Student: Which surface of the target does this binder cover?

Tutor: It lies across a largely helical patch of an SCP2 domain-containing protein from Actinomycetes. The patch mixes leucines and methionines with polar and positively charged residues, and includes the edge of a strand.

Student: The target sequence is: MAVKFGSLDFYQAMADELNNDPEWAEKGKKLSYTMVYNYEAPVEGSFFVEFDQGRVVQVRDASAQDVEDANFVISGSSDVWRGIFEKKINPTVALTRGQLRVRGKMAQLLKNMSAFQHVIVAMTRVDFE

The starting design, a 63-residue minibinder, is: NEEDKELDKELIANGDSAEIFFKGAIASQVKEEAKSKGKKVSDFEAFSIAKPKFEIYKKEAAQ

The two are predicted to dock like this:
Amino acid sequence: MAVKFGSLDFYQAMADELNNDPEWAEKGKKLSYTMVYNYEAPVEGSFFVEFDQGRVVQVRDASAQDVEDANFVISGSSDVWRGIFEKKINPTVALTRGQLRVRGKMAQLLKNMSAFQHVIVAMTRVDFE
Amino acid sequence: NEEDKELDKELIANGDSAEIFFKGAIASQVKEEAKSKGKKVSDFEAFSIAKPKFEIYKKEAAQ
């Protein structure tokens, strides 16, 4: 069943994908962090995801405090997010041109580069409308 | 311009590699930091600054 794009259900589906993925369990087993996926106009939404030792343990709409406190926040318009997941927009180009923006400590991301890339791939596997 | 064309070629040539993705993320932060100081940094300049930073972070992460 396809979930609505840019929704809490989308991120819950991502969490289910990761929590049933033994490769992710291994890659992420030492990782605990919080992430906010922030969608800007035309379809706005902010989604908080908590990772604890290779499991997604919380998925919810992000509060303003969650955005302030999260280890990482990734922001972009909903059109940019959709284009990336449909493989019509190169995420690196989007980042370099400011269409997608990351807030957080880059050393932490790079230390665990393979694990973060695995999450990005998992998001592209979610069936959405 | 010629700098933007060269950057686009590098980004496309590296495709979806994790390294080029994180170089882009660092470039994004370079641009945001400059903006907070009232300055503009071109896409090419931000990526050029990001390259040596990526190598530093990569070495730290390997330890």

How are its variants judged?

Tutor: Every structure and every verdict on binding comes from computational prediction, and none is measured.

Student: Round 1 is F22→A in the binder's second helix, where the phenylalanine rests against target L109, L110, M113 and F116. True or false: this weakens predicted binding.

Tutor: False, it is predicted to bind more strongly and becomes the current lead. A22 still meets target L110 and M113. Although it reaches less of the target, the small methyl group may let the helix settle more comfortably than the ring does.

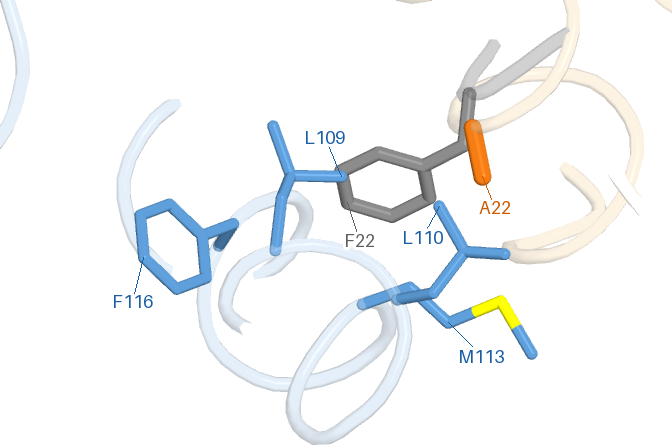
Binder change F22→A, with the old side chain in gray, the new one in orange, and target L109, L110, M113 and F116 in blue. Here and below, any dashes link polar atoms that lie close in one sampled model; a bond that most other predictions lack is treated as absent in the text.

Student: Round 2 is I26→K, a turn along that helix, where isoleucine contacts target M106 and L110. Is it better, worse or a tie?

Tutor: Far worse in the prediction, so the current lead stays. No reliable bound arrangement emerges, but burying a charge against these hydrophobic residues is probably costly.

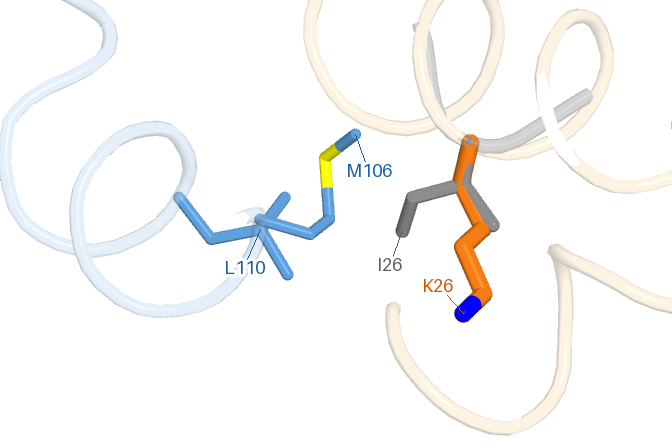
Binder change I26→K beside target M106 and L110.

Student: Round 3 is A22→K, replacing the alanine against target L110 and M113. How would it change the interaction?

Tutor: It is expected to weaken it, and alanine stays. The binder cannot be placed with confidence. Lysine brings both length and charge to a nonpolar spot that seems to prefer something small.

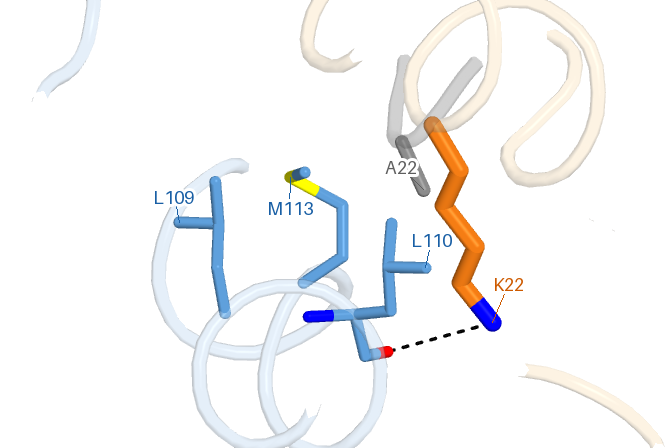
Binder change A22→K beside target L109, L110 and M113.

Student: Round 4 is S17→D, in the binder loop before the second helix, where serine only grazes target Q117. Is it a help, a hindrance or neither?

Tutor: A help to predicted binding, and it joins F22→A in the current lead. D17 still only grazes Q117. Elsewhere, the backbone of binder G15 gains a hydrogen bond to Q117, and binder L11 replaces I20 against target T92. Any benefit may be indirect, through a shift in the loop.

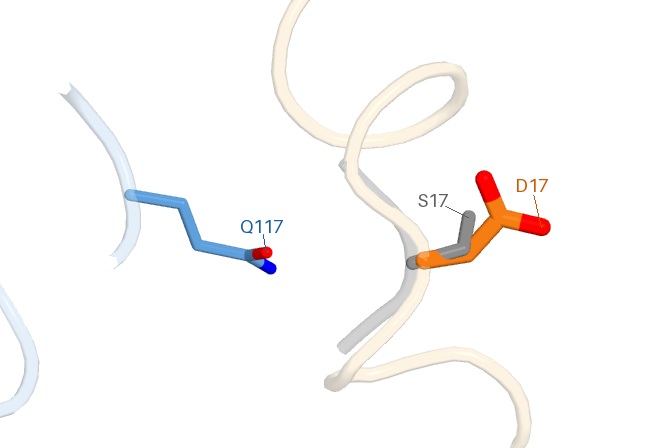
Binder change S17→D near target Q117.

Student: Round 5 is F47→L in the binder's third helix, where the ring leans on target T96. Is binding preserved?

Tutor: No, predicted binding is reduced, so F47 stays. Leucine still reaches T96, but binder L11, A27 and F54 lose contact with target T92, T96 and M113, respectively. Binder S28 gains contact with target R101, and binder D43 a salt bridge to target R97. The smaller side chain may seat the binder differently, at a net cost.

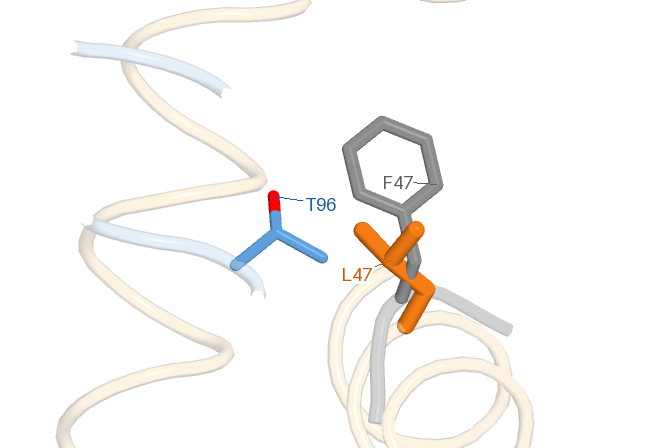
Binder change F47→L beside target T96.

Student: Round 6 is N14→F in the binder's first helix, where asparagine has no consistent target contact. Assess whether it damages binding.

Tutor: It does; modelled binding suffers badly, and the current lead is unchanged. There is no dependable bound structure, and the old contacts don't explain the loss.

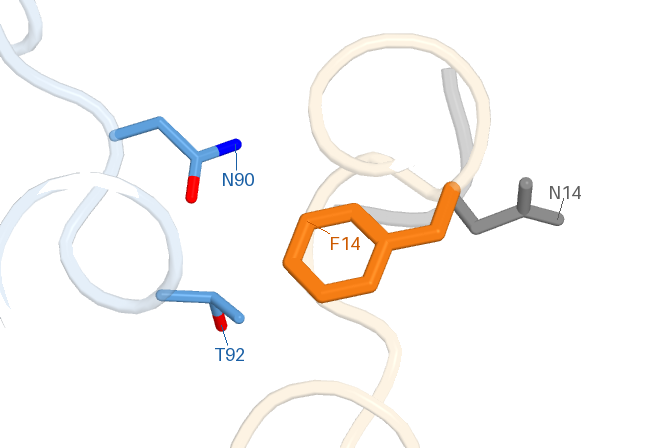
Binder change N14→F with target N90 and T92.

Student: Round 7 pairs G24→Y with A27→W in the second helix. The glycine skims target T92, L95 and T96, while the alanine sits against T96. True or false: the pair makes a weaker binder.

Tutor: True, it is predicted to be much weaker, and neither change is kept. The binder's placement becomes uncertain. Large rings probably lack room where the helix runs so close to the target, though either change could be responsible.

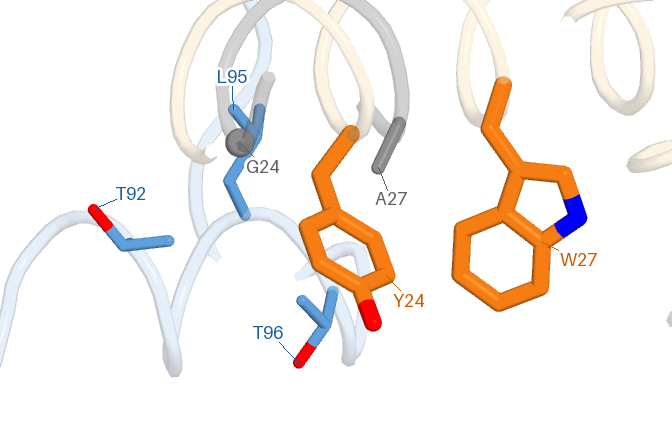
Binder changes G24→Y and A27→W beside target T92, L95 and T96.

Student: Round 8 is F47→M, again replacing the ring against target T96. Would you tag it better, worse or a tie?

Tutor: Worse, as computed, so F47 remains. Methionine makes only faint contact with T96. Together with the leucine result, this suggests that a broad, rigid ring fills the space better than either nonaromatic chain.

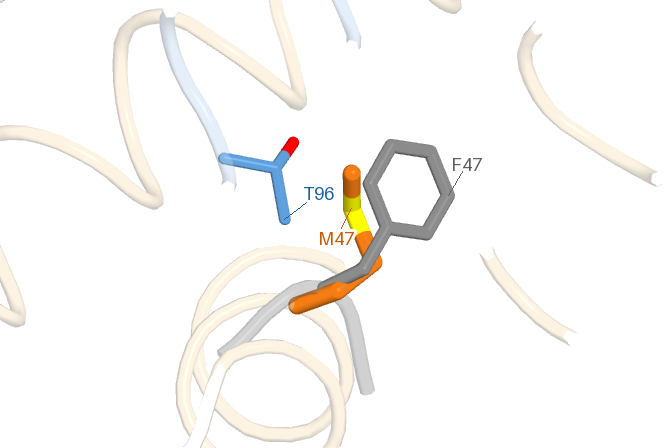
Binder change F47→M beside target T96.

Student: Round 9 combines D8→E and A18→P. Binder D8, in the first helix, forms a salt bridge with target R97, and binder A18, at the start of the second, touches target M113 and S114. What would the pair do to the interaction?

Tutor: It is predicted to strengthen it, and both changes enter the current lead. E8 keeps the salt bridge and adds contact with target V93, while P18 keeps the alanine's partners. Glutamate has more reach, and proline often suits a helix's first turn, but neither can be credited alone.

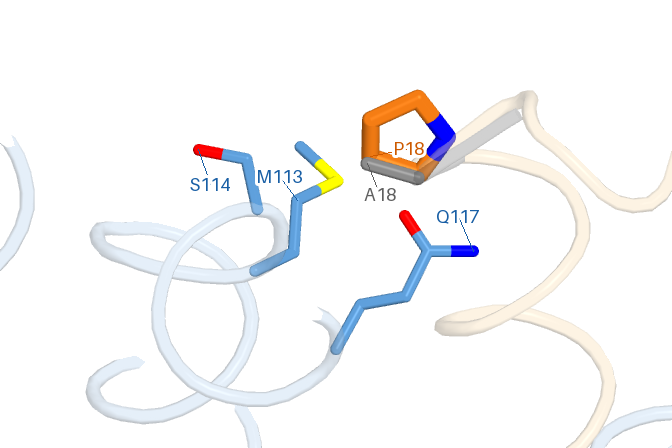
Binder change A18→P beside target M113, S114 and Q117.

Student: Round 10 combines D17→T and A25→L. The aspartate brushes target Q117, and the alanine, in the second helix, lightly meets target L95, V102, M106 and L109. What is your verdict: help, hindrance or neither?

Tutor: A hindrance in the prediction, so both are dropped. T17 stays marginal. L25 presses against L95 and V102, but binder A22 loses target L110 and binder I26 loses M106, among other shifts. Leucine may prop the helix away, although its effect can't be separated from the threonine's.

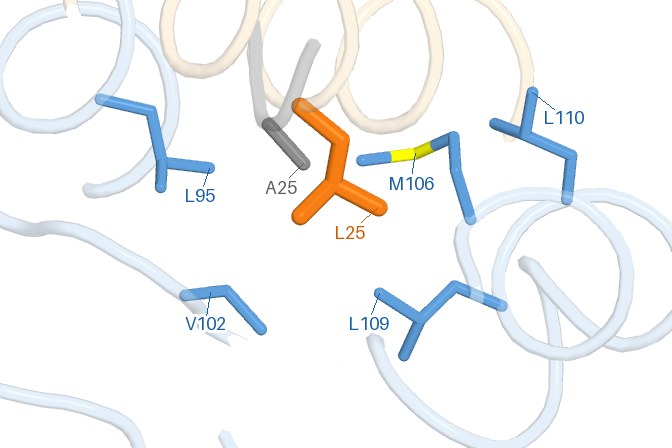
Binder change A25→L among target L95, V102, M106, L109 and L110.

Student: Round 11 is F54→W in the third helix, where phenylalanine lies against target L110 and M113. Does binding hold up?

Tutor: No, it is predicted to fall, and F54 stays. Tryptophan keeps both partners, but binder A22, I26 and A61 lose target L110, M106 and A107, respectively. The larger ring plausibly acts as a wedge, lifting its neighbors off the surface.

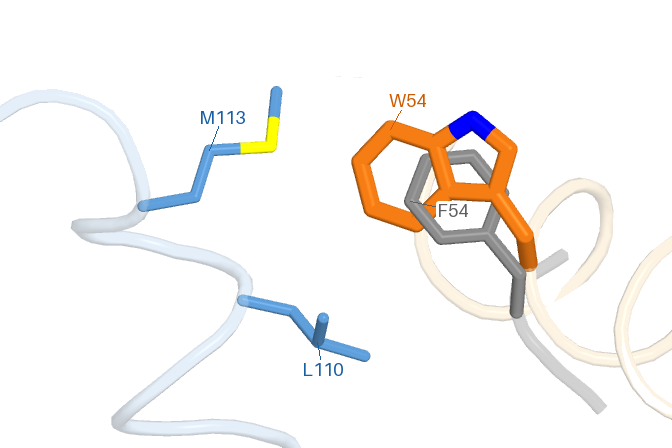
Binder change F54→W beside target L110 and M113.

Student: Round 12 is I12→T in the first helix, where isoleucine just reaches target N90 and V93. Does it damage binding?

Tutor: It doesn't; predicted binding is about the same, and the current lead keeps I12. Threonine touches those residues just as lightly. Binder G15 gains a backbone hydrogen bond to target T92, while binder A61 loses target A107. This position is probably peripheral enough to tolerate a polar group.

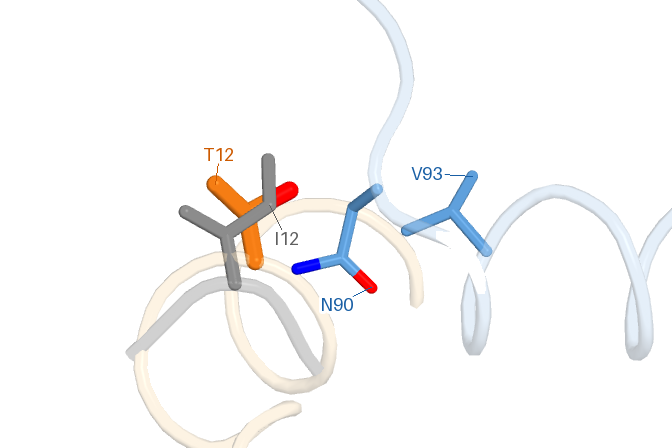
Binder change I12→T near target N90 and V93.

Student: Round 13 pairs E8→L with A22→E. The glutamate contacts target V93 and R97, and the alanine target L110 and M113. True or false: this variant binds more weakly.

Tutor: True, by a wide predicted margin, so neither is carried forward. No trustworthy complex emerges. Leucine cannot form the salt bridge to R97, and the new glutamate faces a hydrophobic patch. Either or both could explain the drop.

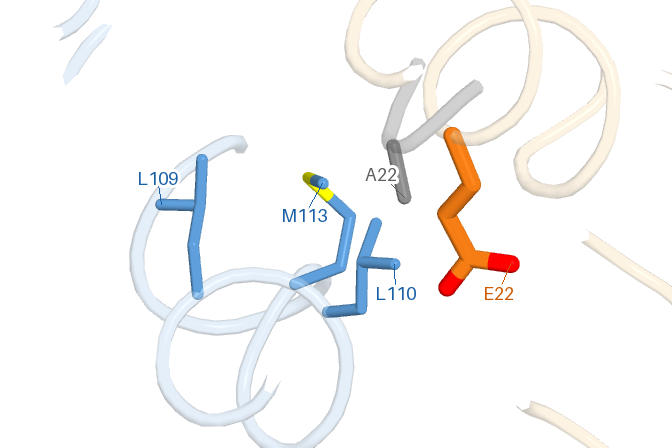
Binder change A22→E beside target L109, L110 and M113.

Student: Round 14 is D17→E, at the loop position that skims target Q117. Better, worse or a tie?

Tutor: A predicted tie, so the current lead stands. Glutamate also only skims Q117, and binder G15 gains a backbone hydrogen bond to target T92. The charge is unchanged, and the added length seems to find nothing useful.

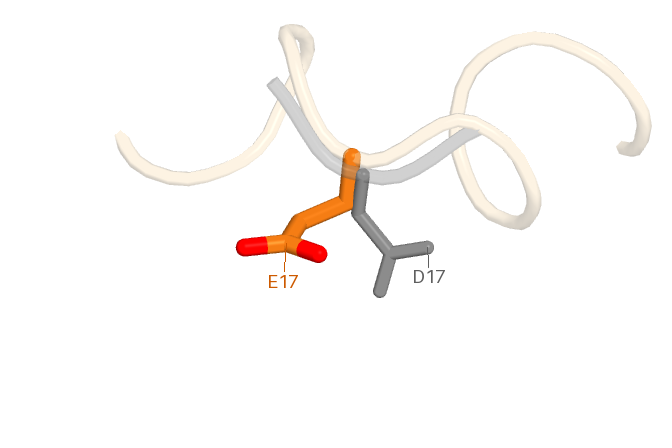
Binder change D17→E, with no target residue close enough to be drawn.

Student: Round 15 is A25→K, where alanine lightly touches target L95, V102, M106 and L109. How would the interaction respond?

Tutor: It is expected to weaken greatly, and A25 stays. Lysine lies against V102, M106 and L109. Binder F21 shifts from target Q117 and I120 toward P91, T92 and M113, and binder A27 loses target T96. A long, charged chain in this nonpolar space probably disturbs the surrounding fit.

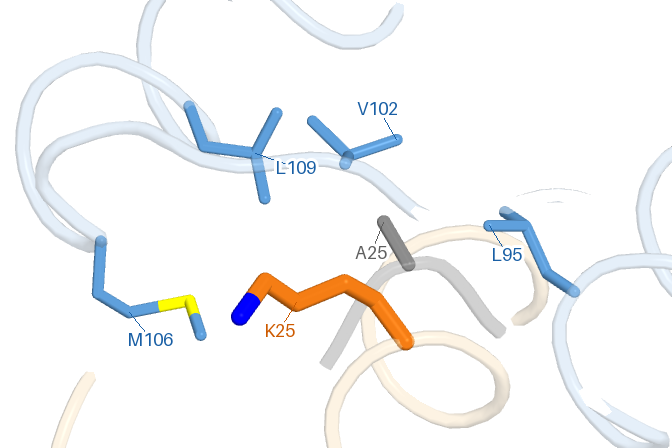
Binder change A25→K among target L95, V102, M106 and L109.

Student: Round 16 is D17→S, replacing the aspartate at the fringe of target Q117. Does it help, hinder or do neither?

Tutor: It helps predicted binding and enters the current lead. Serine hardly meets Q117 either, while binder I12 gains firmer contact with target N90. This reverses round 4, but with binder E8 and P18 now present. The preference may depend on those surroundings; the residue's own contacts don't explain it.

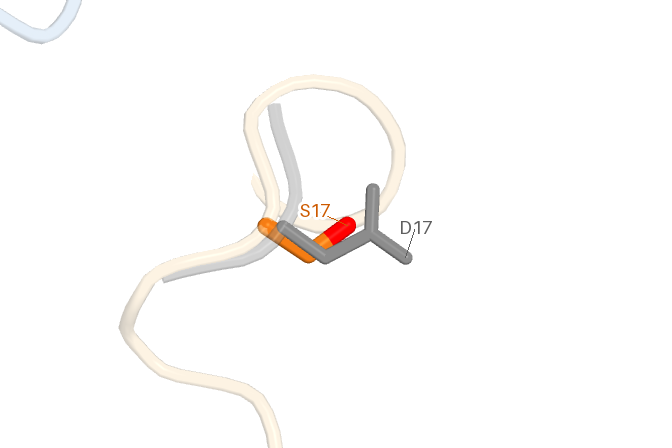
Binder change D17→S, with no target residue near enough to show.

Student: Round 17 is E8→Q, where glutamate rests on target V93 and pairs with target R97. Is binding preserved in this variant?

Tutor: No, computed binding is reduced, so E8 stays. Glutamine keeps the V93 contact but makes a hydrogen bond to R97 in place of the salt bridge. Since the side chains are similar in size, the negative charge probably matters.

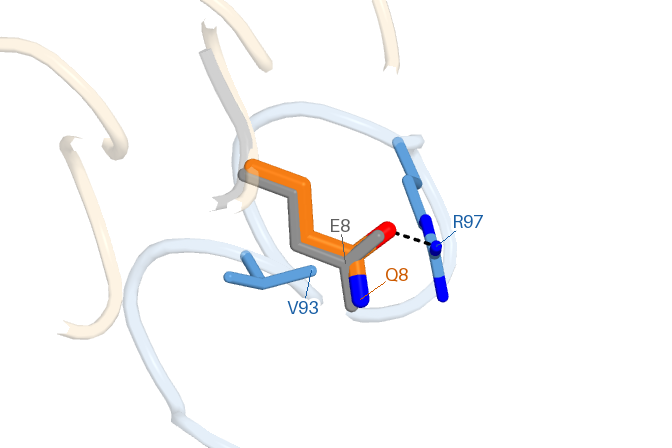
Binder change E8→Q beside target V93 and R97.

Student: Which design ranks highest overall?

Tutor: The one from round 16, which differs from the start by D8→E, A18→P and F22→A. It is predicted to bind far better than the start, with a confidently modelled interface. Its sequence is: NEEDKELEKELIANGDSPEIFAKGAIASQVKEEAKSKGKKVSDFEAFSIAKPKFEIYKKEAAQ

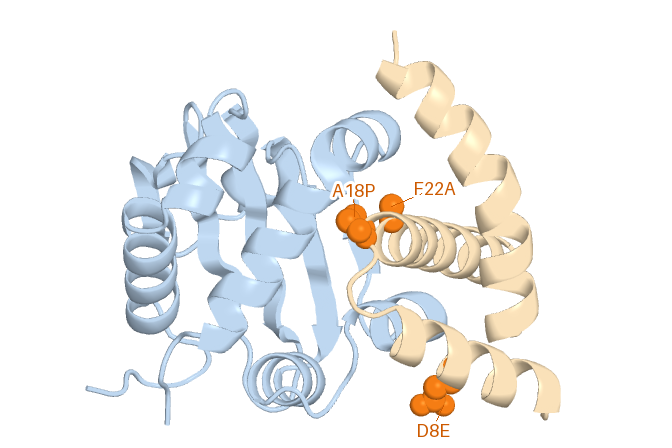
The whole final complex, with the target in pale blue, the binder in pale orange, and side chains that differ from the start as orange spheres.

Student: What does this target want from a binder?

Tutor: The predictions favor a helix lying close against its hydrophobic patch. Binder F21 covers target L95, F116 and I120, and binder I26 covers M106 and L110, with small alanines at binder positions 22 and 25. Small residues probably suit 24 and 27 too, though those are only changed together. In the third helix, phenylalanine is preferred over leucine or methionine at 47, and over tryptophan at 54.

Polar contacts surround this core. An acidic side chain is favored at binder position 8, facing target R97. Binder S28 and Q29 hydrogen-bond to the target backbone around V102, binder K31 does so at T96 and R97, and binder E32 pairs with target R101, although no round tests these. Binder P18 fits alongside E8, position 12 tolerates threonine, and the preference at 17 seems to depend on context.

The predictions disfavor charge at binder positions 22, 25 and 26, phenylalanine at 14, loss of the acid facing R97, and extra bulk where the binder already sits close to the target.